# Substitutions in an antibody Fv against a stress-response A/B barrel protein

The target is a stress-response A/B barrel domain-containing protein: MIRHIVMFSCKQEADRDTIYRGLSVLTQIRHAALLEISYNEKIDQIANDIDIIVYGEFATIEDFRAYKADPIYQQSIDLVRHLRDVRVAADYTVSNATRDVVTA

The starting Fv, numbered sequentially along each chain: VH: EVQLLESGGDLIQPGGSLRLSCAASGVSLSVQVMSWVRQAPGKGLEWVSIISILDQTYYADSVKGRFTISRDNSKNTLYLQMHSLRAEDTAVYYCAREDARRGLDVWGKGTTVTVSS VL: DIVMTQSPSFLSASVGDRVTITCRASQGVDKWLAWYQQKPGKAPKLLIQAASTLASGVPSRFSGSGSGTEFTLTISSLQPEDFATYYCQQYYNYRLTFGQGTKVEIK

Structure prediction before any mutation:
């Protein structure tokens, strides 16, 4: 499973909700097993430059590539790219991560 | 919890107009795909209309040109504006959320439209 | 539009029976098929999503299978609360379509 994390800032605070809605079309791309768009709650004490988070889970690398190739993906880019400032993305495979056991 | 509540169903004469409302809570309709589905008495489910996140609208052939789906994001409410009503439009009308992976995963309780002379 | 055809339209069965309902699509819909259960006077309830995944809170006696054009809903051991009407529905595209329904009644 691949986890995909993308973080965005806004050029103007007034555009935050427009960017959020433009990113929300990504939830319609079925190649993702899970896709979430959220505002950053800005709880961190040091760095709060990010406004919006996209989080995705993909069963395979093929699903991830298909997600990026979907016309809806390009549509989302076209809606937000001129309004967003920072875009930072990271991807990792769950099996390569160091993990703790979490008890309920 | 996501909840949907329809209203505005009534008894109306053929040729009349009616607007159905669907109030949502627990979710912002501005980022949802929403649908209307109807069921005539003793009959099966019939899809009526759907509105995408980007406000693209789709209609069943039986209602195209007579019905309009829309939403008001400030009221978190979905609408179905119906014109030129016919006896065949008599049904319980449900609003439902369309999830890309799960289908119609949340349904309202329905509102009844009766078109009769 | 993609036509969904259910079989049978009506089924009489006893508690404990294994029930199978089939759904055929007029063209391929991948796994994007849902099953709904509806009891009289109630809204439909999502039962199976993506052809084979149980919706939250659905008992394990329900199962779904198939892809493309042929799909099956199975109830492994019918319970009294399972007497209802079942609908398949494709959501491959935004022009959603339902099967005509299968009414399951007590024998």
């Amino acid at each position: 499973m691949i986890r995909h994390i993308v973080m965005f800032s806004c050029k103007q605070e007034a555009d935050r909700d427009t960017i959020y809605r433009g990113l929300s079309v990504l939830t319609q791309i079925r190649h993702a097993a899970l896709l979430e768009i959220s505002y950053n709650e800005k709880i961190d004490q040091i760095a709060n430059d990010i406004d919006i988070i996209v989080y995705g889970e993909f069963a395979t690398i093929e699903d991830f590539r298909a997600y990026k190739a979907d016309p809806i993906y390009q549509q989302s880019i076209d809606l937000v790219r001129h309004l967003r400032d920072v875009r930072v993305a990271a991807d990792y495979t769950v099996s390569n991560a160091t993990r703790d056991v979490v008890t309920a | 919890e996501v909840q949907l509540l329809e209203s505005g169903g009534d008894l109306i004469q053929p040729g009349g107009s009616l607007r159905l409302s669907c109030a949502a809570s627990g979710v912002s309709l501005s980022v949802q795909v929403m649908s209307w589905v109807r069921q005539a008495p003793g009959k099966g489910l019939e899809w009526v209309s759907i509105i995408s996140i980007l406000d693209q609208t789709y209609y069943a052939d039986s209602v195209k040109g007579r019905f309009t789906i829309s939403r008001d994001n400030s009221k978190n409410t979905l609408y179905l504006q119906m014109h030129s009503l016919r006896a065949e439009d008599t049904a319980v009308y449900y609003c439902a959320r369309e999830d890309a992976r799960r289908g119609l995963d949340v349904w309202g309780k329905g509102t009844t439209v009766t078109v009769s002379s | 539009d993609i036509v969904m055809t259910q079989s049978p339209s009506f089924l009489s069965a006893s508690v404990g029976d294994r029930v199978t309902i089939t759904c055929r699509a007029s063209q391929g819909v991948d796994k994007w098929l849902a099953w709904y259960q509806q009891k009289p006077g109630k809204a439909p309830k999502l039962l199976i999503q993506a052809a084979s995944t149980l919706a939250s809170g659905v008992p394990s006696r329900f199962s779904g299978s198939g892809s493309g054009t042929e799909f099956t809903l199975t109830i492994s051991s019918l319970q009294p609360e399972d007497f209802a009407t079942y609908y398949c529905q494709q959501y491959y595209n935004y022009r959603l379509t339902f099967g005509q329904g299968t009414k399951v009644e007590i024998k």

Every structure and outcome here is computed; none comes from measurement.

## Light-chain Y91->D

Light-chain Y91, in CDR-L3, hydrogen-bonds to target R30 through its backbone. Which way does aspartate here shift affinity?

Downward; predicted affinity drops steeply, and the starting Fv remains the working design. The mutant has no reliable modelled pose. An acid might seem a natural partner for arginine, but the ring may be needed to position the loop.

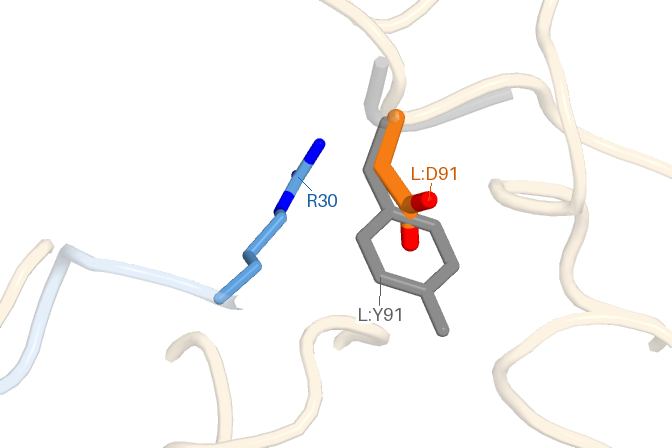
Light-chain Y91->D is overlaid on the earlier pose near target R30, with the old side chain gray, the new orange and target residues blue. Only one of the repeated predictions is pictured each time, with dashes for its possible hydrogen bonds; some don't hold up in repeat predictions, and the text doesn't count them.

## Heavy-chain R101->K

Heavy-chain R101, in CDR-H3, hydrogen-bonds to the target backbone at T27, I29 and A32. How is binding affected by lysine?

Positively, by prediction, and the substitution joins the working design. Lysine rests against target R30 and bonds to the backbone of A32 and A33. Its compact charged tip may suit this loop's carbonyls better.

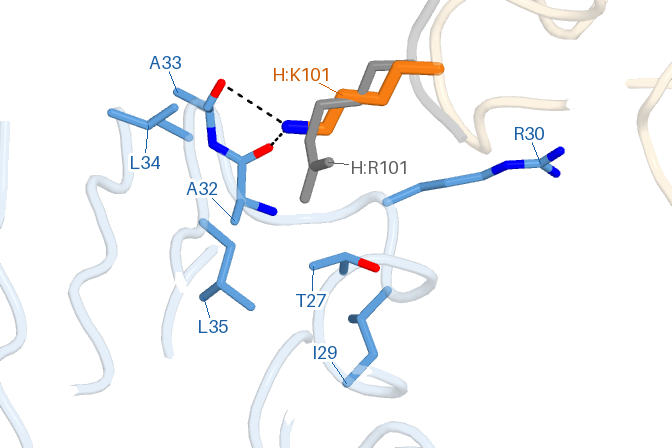
Heavy-chain R101->K is shown with target T27, I29, R30, A32 and A33.

## Heavy-chain S28->P

Heavy-chain S28, in CDR-H1, has no lasting contact with the target. Is a proline mutant likely to gain or lose affinity?

Likely neither; predicted affinity holds, and serine stays. Proline also makes no consistent contact, which probably explains the indifference.

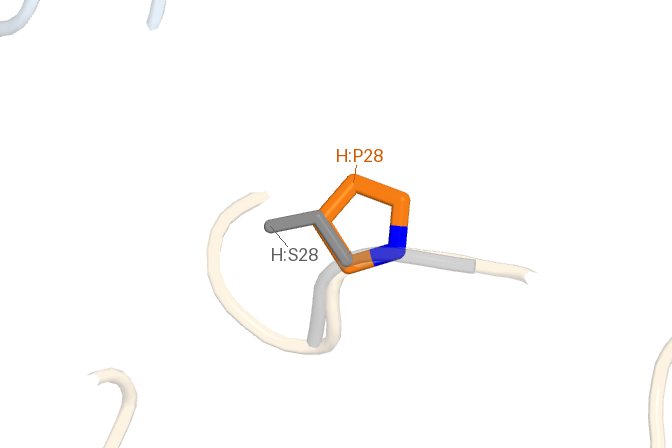
Heavy-chain S28->P is shown with no target residue near enough to draw.

## Heavy-chain L54->Y + light-chain W32->E

Heavy-chain L54, in CDR-H2, lies against target V25 and L79, while light-chain W32, in CDR-L1, meets target R30. Would you expect tyrosine and glutamate, respectively, to help engagement?

No, they are predicted to hinder it severely, and neither is kept. No dependable pose emerges. Two packing sites change together, so the blame cannot be divided.

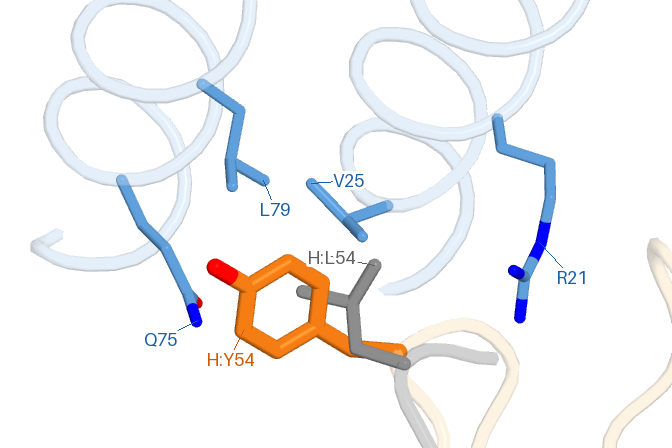
Heavy-chain L54->Y is overlaid on the earlier pose near target V25, Q75 and L79.

## Heavy-chain E98->R

Heavy-chain E98, in CDR-H3, only grazes target Q28. Does arginine reduce binding?

No, it increases predicted binding and enters the working design. Arginine hydrogen-bonds to target Q28, while light-chain Y94 loses its bond to that residue. The new bond may outweigh both this loss and the nearby like charge of target R30.

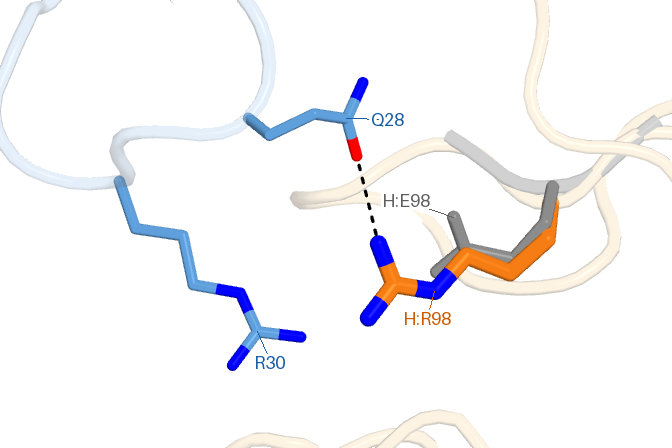
Heavy-chain E98->R is shown with target Q28 and R30.

## Heavy-chain S30->G + A100->R

Heavy-chain S30, in CDR-H1, makes a backbone hydrogen bond to target R21. Heavy-chain A100, in CDR-H3, makes one to target R30 and touches Q28. With glycine and arginine in their places, is the mutant a poorer binder than the working design?

Yes, it is predicted to be far poorer and is dropped. Both backbone bonds survive, and arginine adds packing and bonds to the target backbone at T27, I29 and A32. These contacts do not explain the loss; crowding or a looser CDR-H1 might.

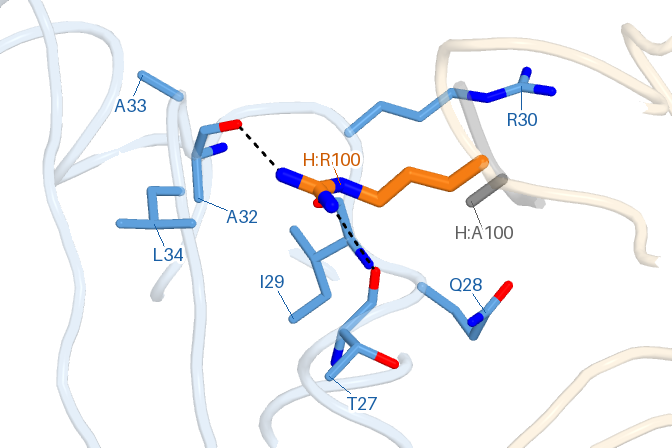
Heavy-chain A100->R is shown with target T27, Q28, I29, R30 and A32.

## Heavy-chain K101->M

Heavy-chain K101 now leans on target R30 and bonds to the backbone of A32. In which direction does methionine move affinity?

Downward; computed affinity falls, so lysine stays. Methionine preserves the packing but cannot donate the hydrogen bond, suggesting that the charged tip matters.

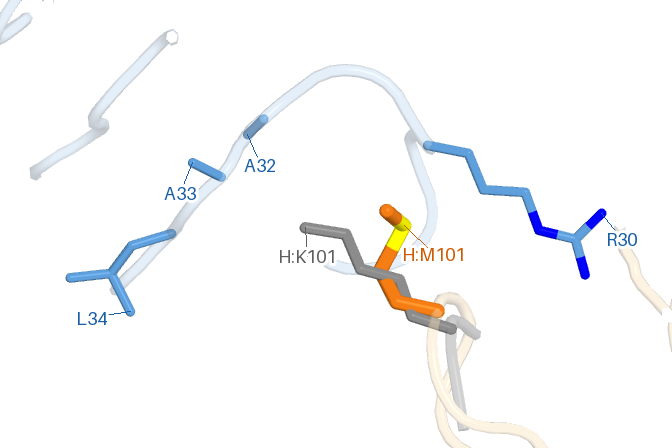
Heavy-chain K101->M is shown with target R30, A32, A33 and L34.

## Heavy-chain L54->H + light-chain Y92->G

Heavy-chain L54 contacts target V25, Q75 and L79, and light-chain Y92, in CDR-L3, bonds through its backbone to target R30. How do histidine and glycine, respectively, affect binding?

Very negatively, by prediction, and both are discarded. Histidine retains only target L79, and glycine scarcely reaches target R30. Either the thinner packing or the missing bond could be responsible.

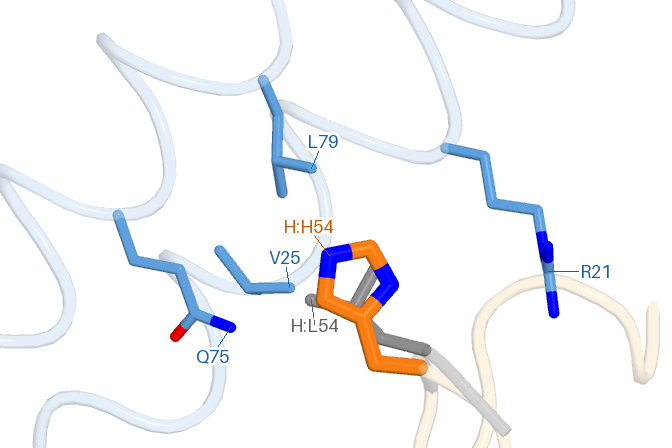
Heavy-chain L54->H is shown with target R21, V25, Q75 and L79.

## Heavy-chain I53->W

Heavy-chain I53, in CDR-H2, nestles against target V25 and Q28 and makes a backbone bond to R21. Is tryptophan likely to gain or lose affinity?

It is predicted to lose a great deal, so isoleucine stays. Tryptophan keeps those contacts, but heavy-chain L54 loses target V25 and Q75. The bulky ring probably displaces its neighbor.

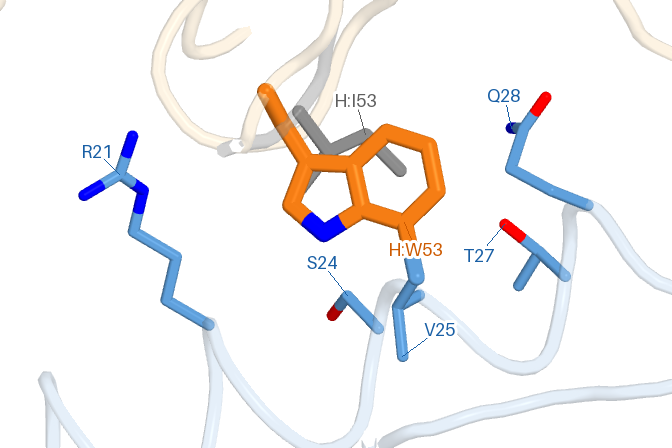
Heavy-chain I53->W is shown with target R21, V25 and Q28.

## Heavy-chain I53->A + L54->R

Together, heavy-chain I53 and L54 cover target V25, Q28, Q75 and L79. Would you expect alanine and arginine here to help the Fv engage?

No, modelled engagement suffers greatly, and the working design is unchanged. The mutant finds no trustworthy pose. Shrinking one side chain and charging the other plausibly spoils a largely hydrophobic fit.

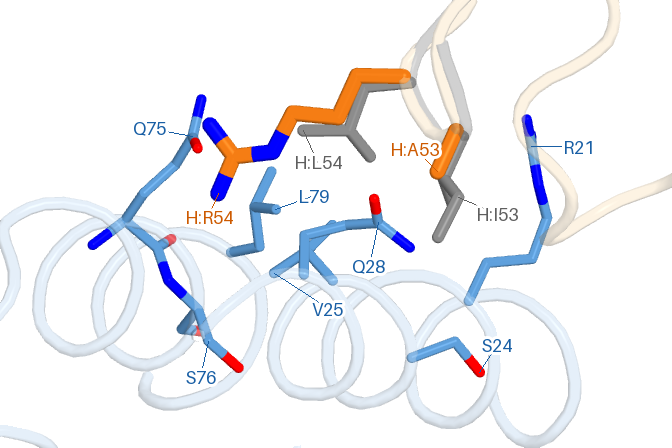
Heavy-chain I53->A + L54->R is overlaid on the earlier pose near target V25, Q28, Q75 and L79.

## Heavy-chain S28->P + S30->F

Heavy-chain S28 still lacks a stable contact, and heavy-chain S30 offers its backbone bond to target R21. Does pairing proline at 28 with phenylalanine at 30 reduce binding?

No, predicted binding increases, and both are carried forward. Phenylalanine trades the bond for packing against target Y20 and R21, while proline brushes Y20. The ring is the likelier contributor, since proline alone changed little, although phenylalanine is not tested separately.

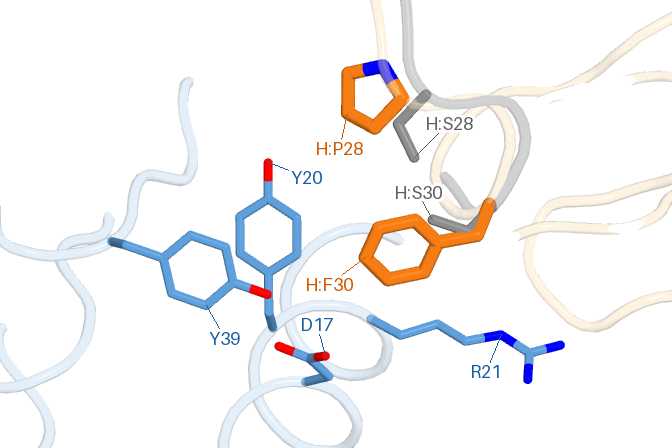
Heavy-chain S28->P + S30->F is shown with target D17, Y20, R21 and Y39.

## Light-chain Y91->E

Light-chain Y91 retains its backbone bond to target R30. Is a glutamate mutant a poorer binder than the working design?

Yes, much poorer by prediction, so tyrosine stays. As with aspartate, no convincing pose appears. A longer acid is no remedy, suggesting that the ring is needed or that negative charge is unwelcome.

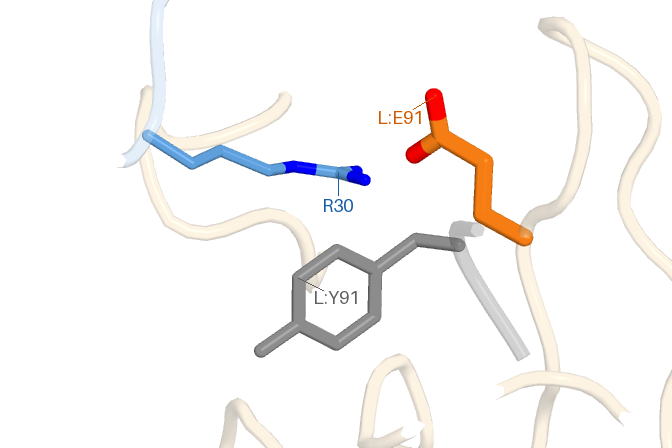
Light-chain Y91->E is overlaid on the earlier pose near target R30.

## Light-chain Y92->T

Next door, light-chain Y92 also holds target R30 through its backbone. Which way does threonine shift affinity?

Neither way; predicted affinity is about the same, and the substitution is not adopted. The bond persists, so it apparently does not require this ring.

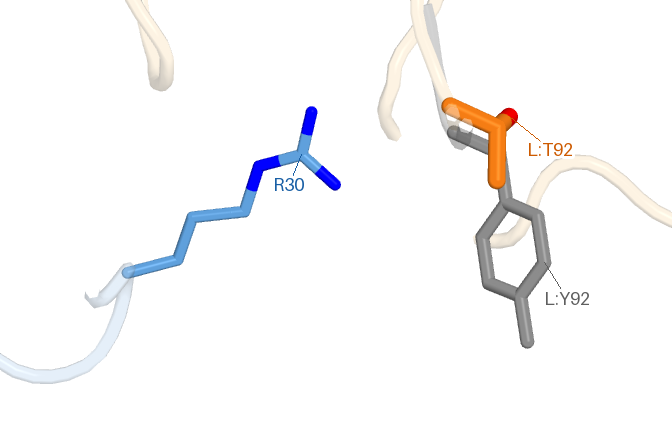
Light-chain Y92->T is shown with target R30.

## Light-chain W32->G

Light-chain W32 presses against target R30. How is binding affected by glycine?

Negatively, with a large predicted loss, so tryptophan stays. Glycine makes no lasting contact, and new packing between heavy-chain V33 and target Q28 does not compensate. The indole probably gives the arginine a broad, electron-rich surface to rest on.

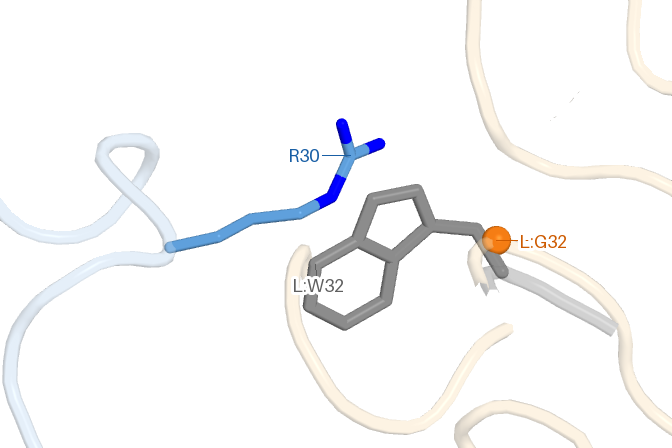
Light-chain W32->G is shown with target R30.

## Heavy-chain L54->Y

Heavy-chain L54 sits among target V25, Q75 and L79. Is tyrosine, this time alone, likely to gain or lose affinity?

It is expected to lose affinity and is set aside. Tyrosine touches target R21, G22, V25 and L79 and bonds to the G22 backbone, while heavy-chain F30 gains a backbone bond to target R21. Contact with target Q75 disappears, however, and leucine's fit may matter more than these additions.

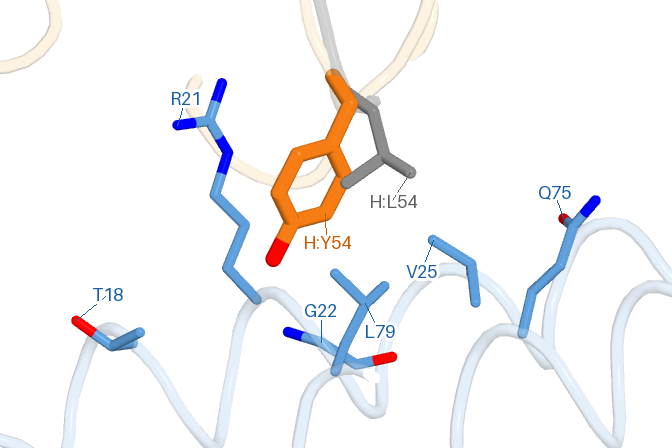
Heavy-chain L54->Y is shown with target R21, G22, V25, Q75 and L79.

## Heavy-chain A100->W

Heavy-chain A100 touches target Q28 and makes a backbone bond to R30. Would you expect tryptophan to help engagement?

No, it is predicted to hinder engagement badly, and alanine stays. Tryptophan keeps the bond, adds one to the target T27 backbone and packs along T27 through R30. As in the arginine-containing mutant, added contacts accompany a loss, perhaps because only a small residue fits without strain.

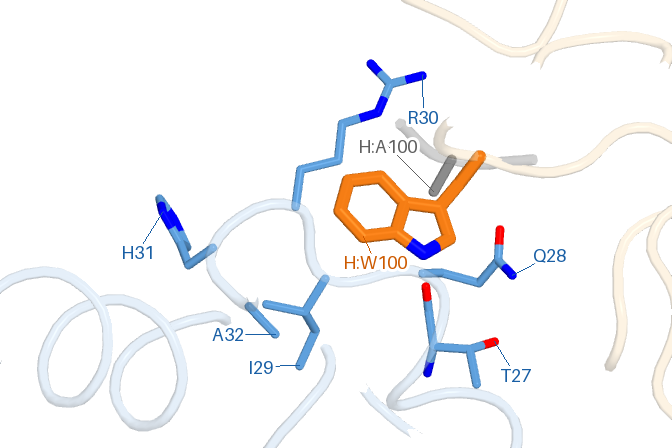
Heavy-chain A100->W is shown with target T27, Q28, I29 and R30.

## Heavy-chain L54->P

Heavy-chain L54 bridges target V25, Q75 and L79. Does proline, also nonpolar, reduce binding?

Yes, computed binding falls sharply, and leucine stays. Proline only skims target R21, V25 and Q75, and heavy-chain I53 loses its bond to target R21 and its packing against Q28. The constrained backbone probably reshapes CDR-H2.

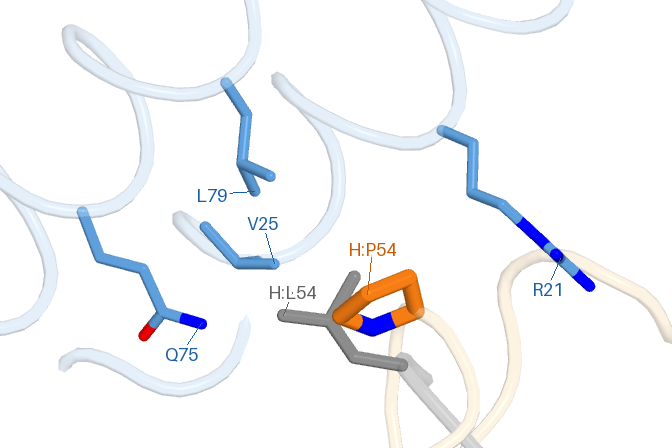
Heavy-chain L54->P is shown with target R21, V25, Q75 and L79.

## Light-chain Y92->N

Light-chain Y92 contributes its backbone bond to target R30. Is an asparagine mutant a poorer binder than the working design?

No, it is predicted to be roughly equivalent, and tyrosine is retained. Like threonine, asparagine preserves the bond, which seems to be what counts here.

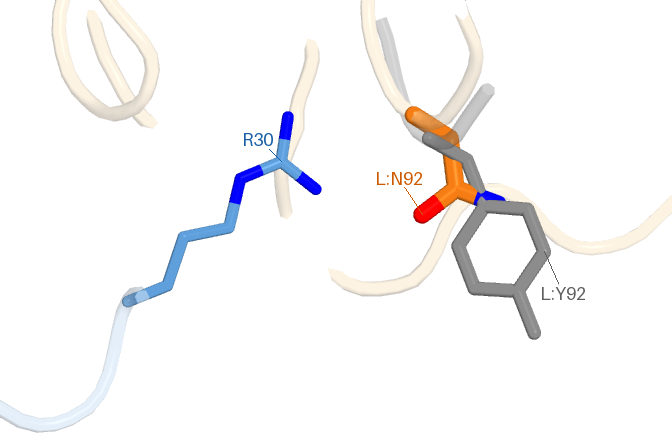
Light-chain Y92->N is shown with target R30.

## Heavy-chain S28->P + S30->F + E98->R + R101->K

The best design carries these substitutions, has a confidently modelled interface and is predicted to bind far better than the starting Fv: VH: EVQLLESGGDLIQPGGSLRLSCAASGVPLFVQVMSWVRQAPGKGLEWVSIISILDQTYYADSVKGRFTISRDNSKNTLYLQMHSLRAEDTAVYYCARRDAKRGLDVWGKGTTVTVSS VL: DIVMTQSPSFLSASVGDRVTITCRASQGVDKWLAWYQQKPGKAPKLLIQAASTLASGVPSRFSGSGSGTEFTLTISSLQPEDFATYYCQQYYNYRLTFGQGTKVEIK

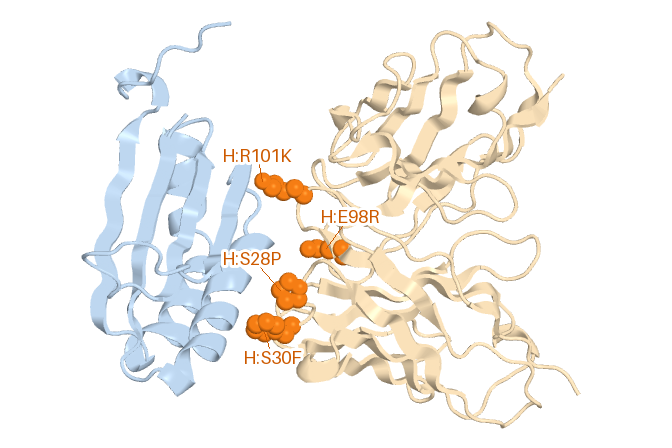
The final complex shows the target in pale blue, the Fv in pale orange and the substituted side chains as orange spheres.

Along the target's helices, the predictions favor well-fitted nonpolar side chains. Heavy-chain F30, introduced with P28, joins heavy-chain V31 against target Y20 and R21, while heavy-chain D55 forms a salt bridge with that arginine. Heavy-chain I53 and L54 supply branched aliphatic packing around target V25.

Around target Q28 and the R30 loop, they favor a long hydrogen-bond donor at heavy-chain 98, a small residue at heavy-chain 100 and lysine at heavy-chain 101. Light-chain W32 and Y91 are best left aromatic, whereas light-chain 92 accepts threonine or asparagine with its backbone bond intact.

They disfavor acids at light-chain 91, removing the ring at light-chain 32, extra bulk at heavy-chain 53 or 100, and replacing heavy-chain L54, even when the change adds contacts.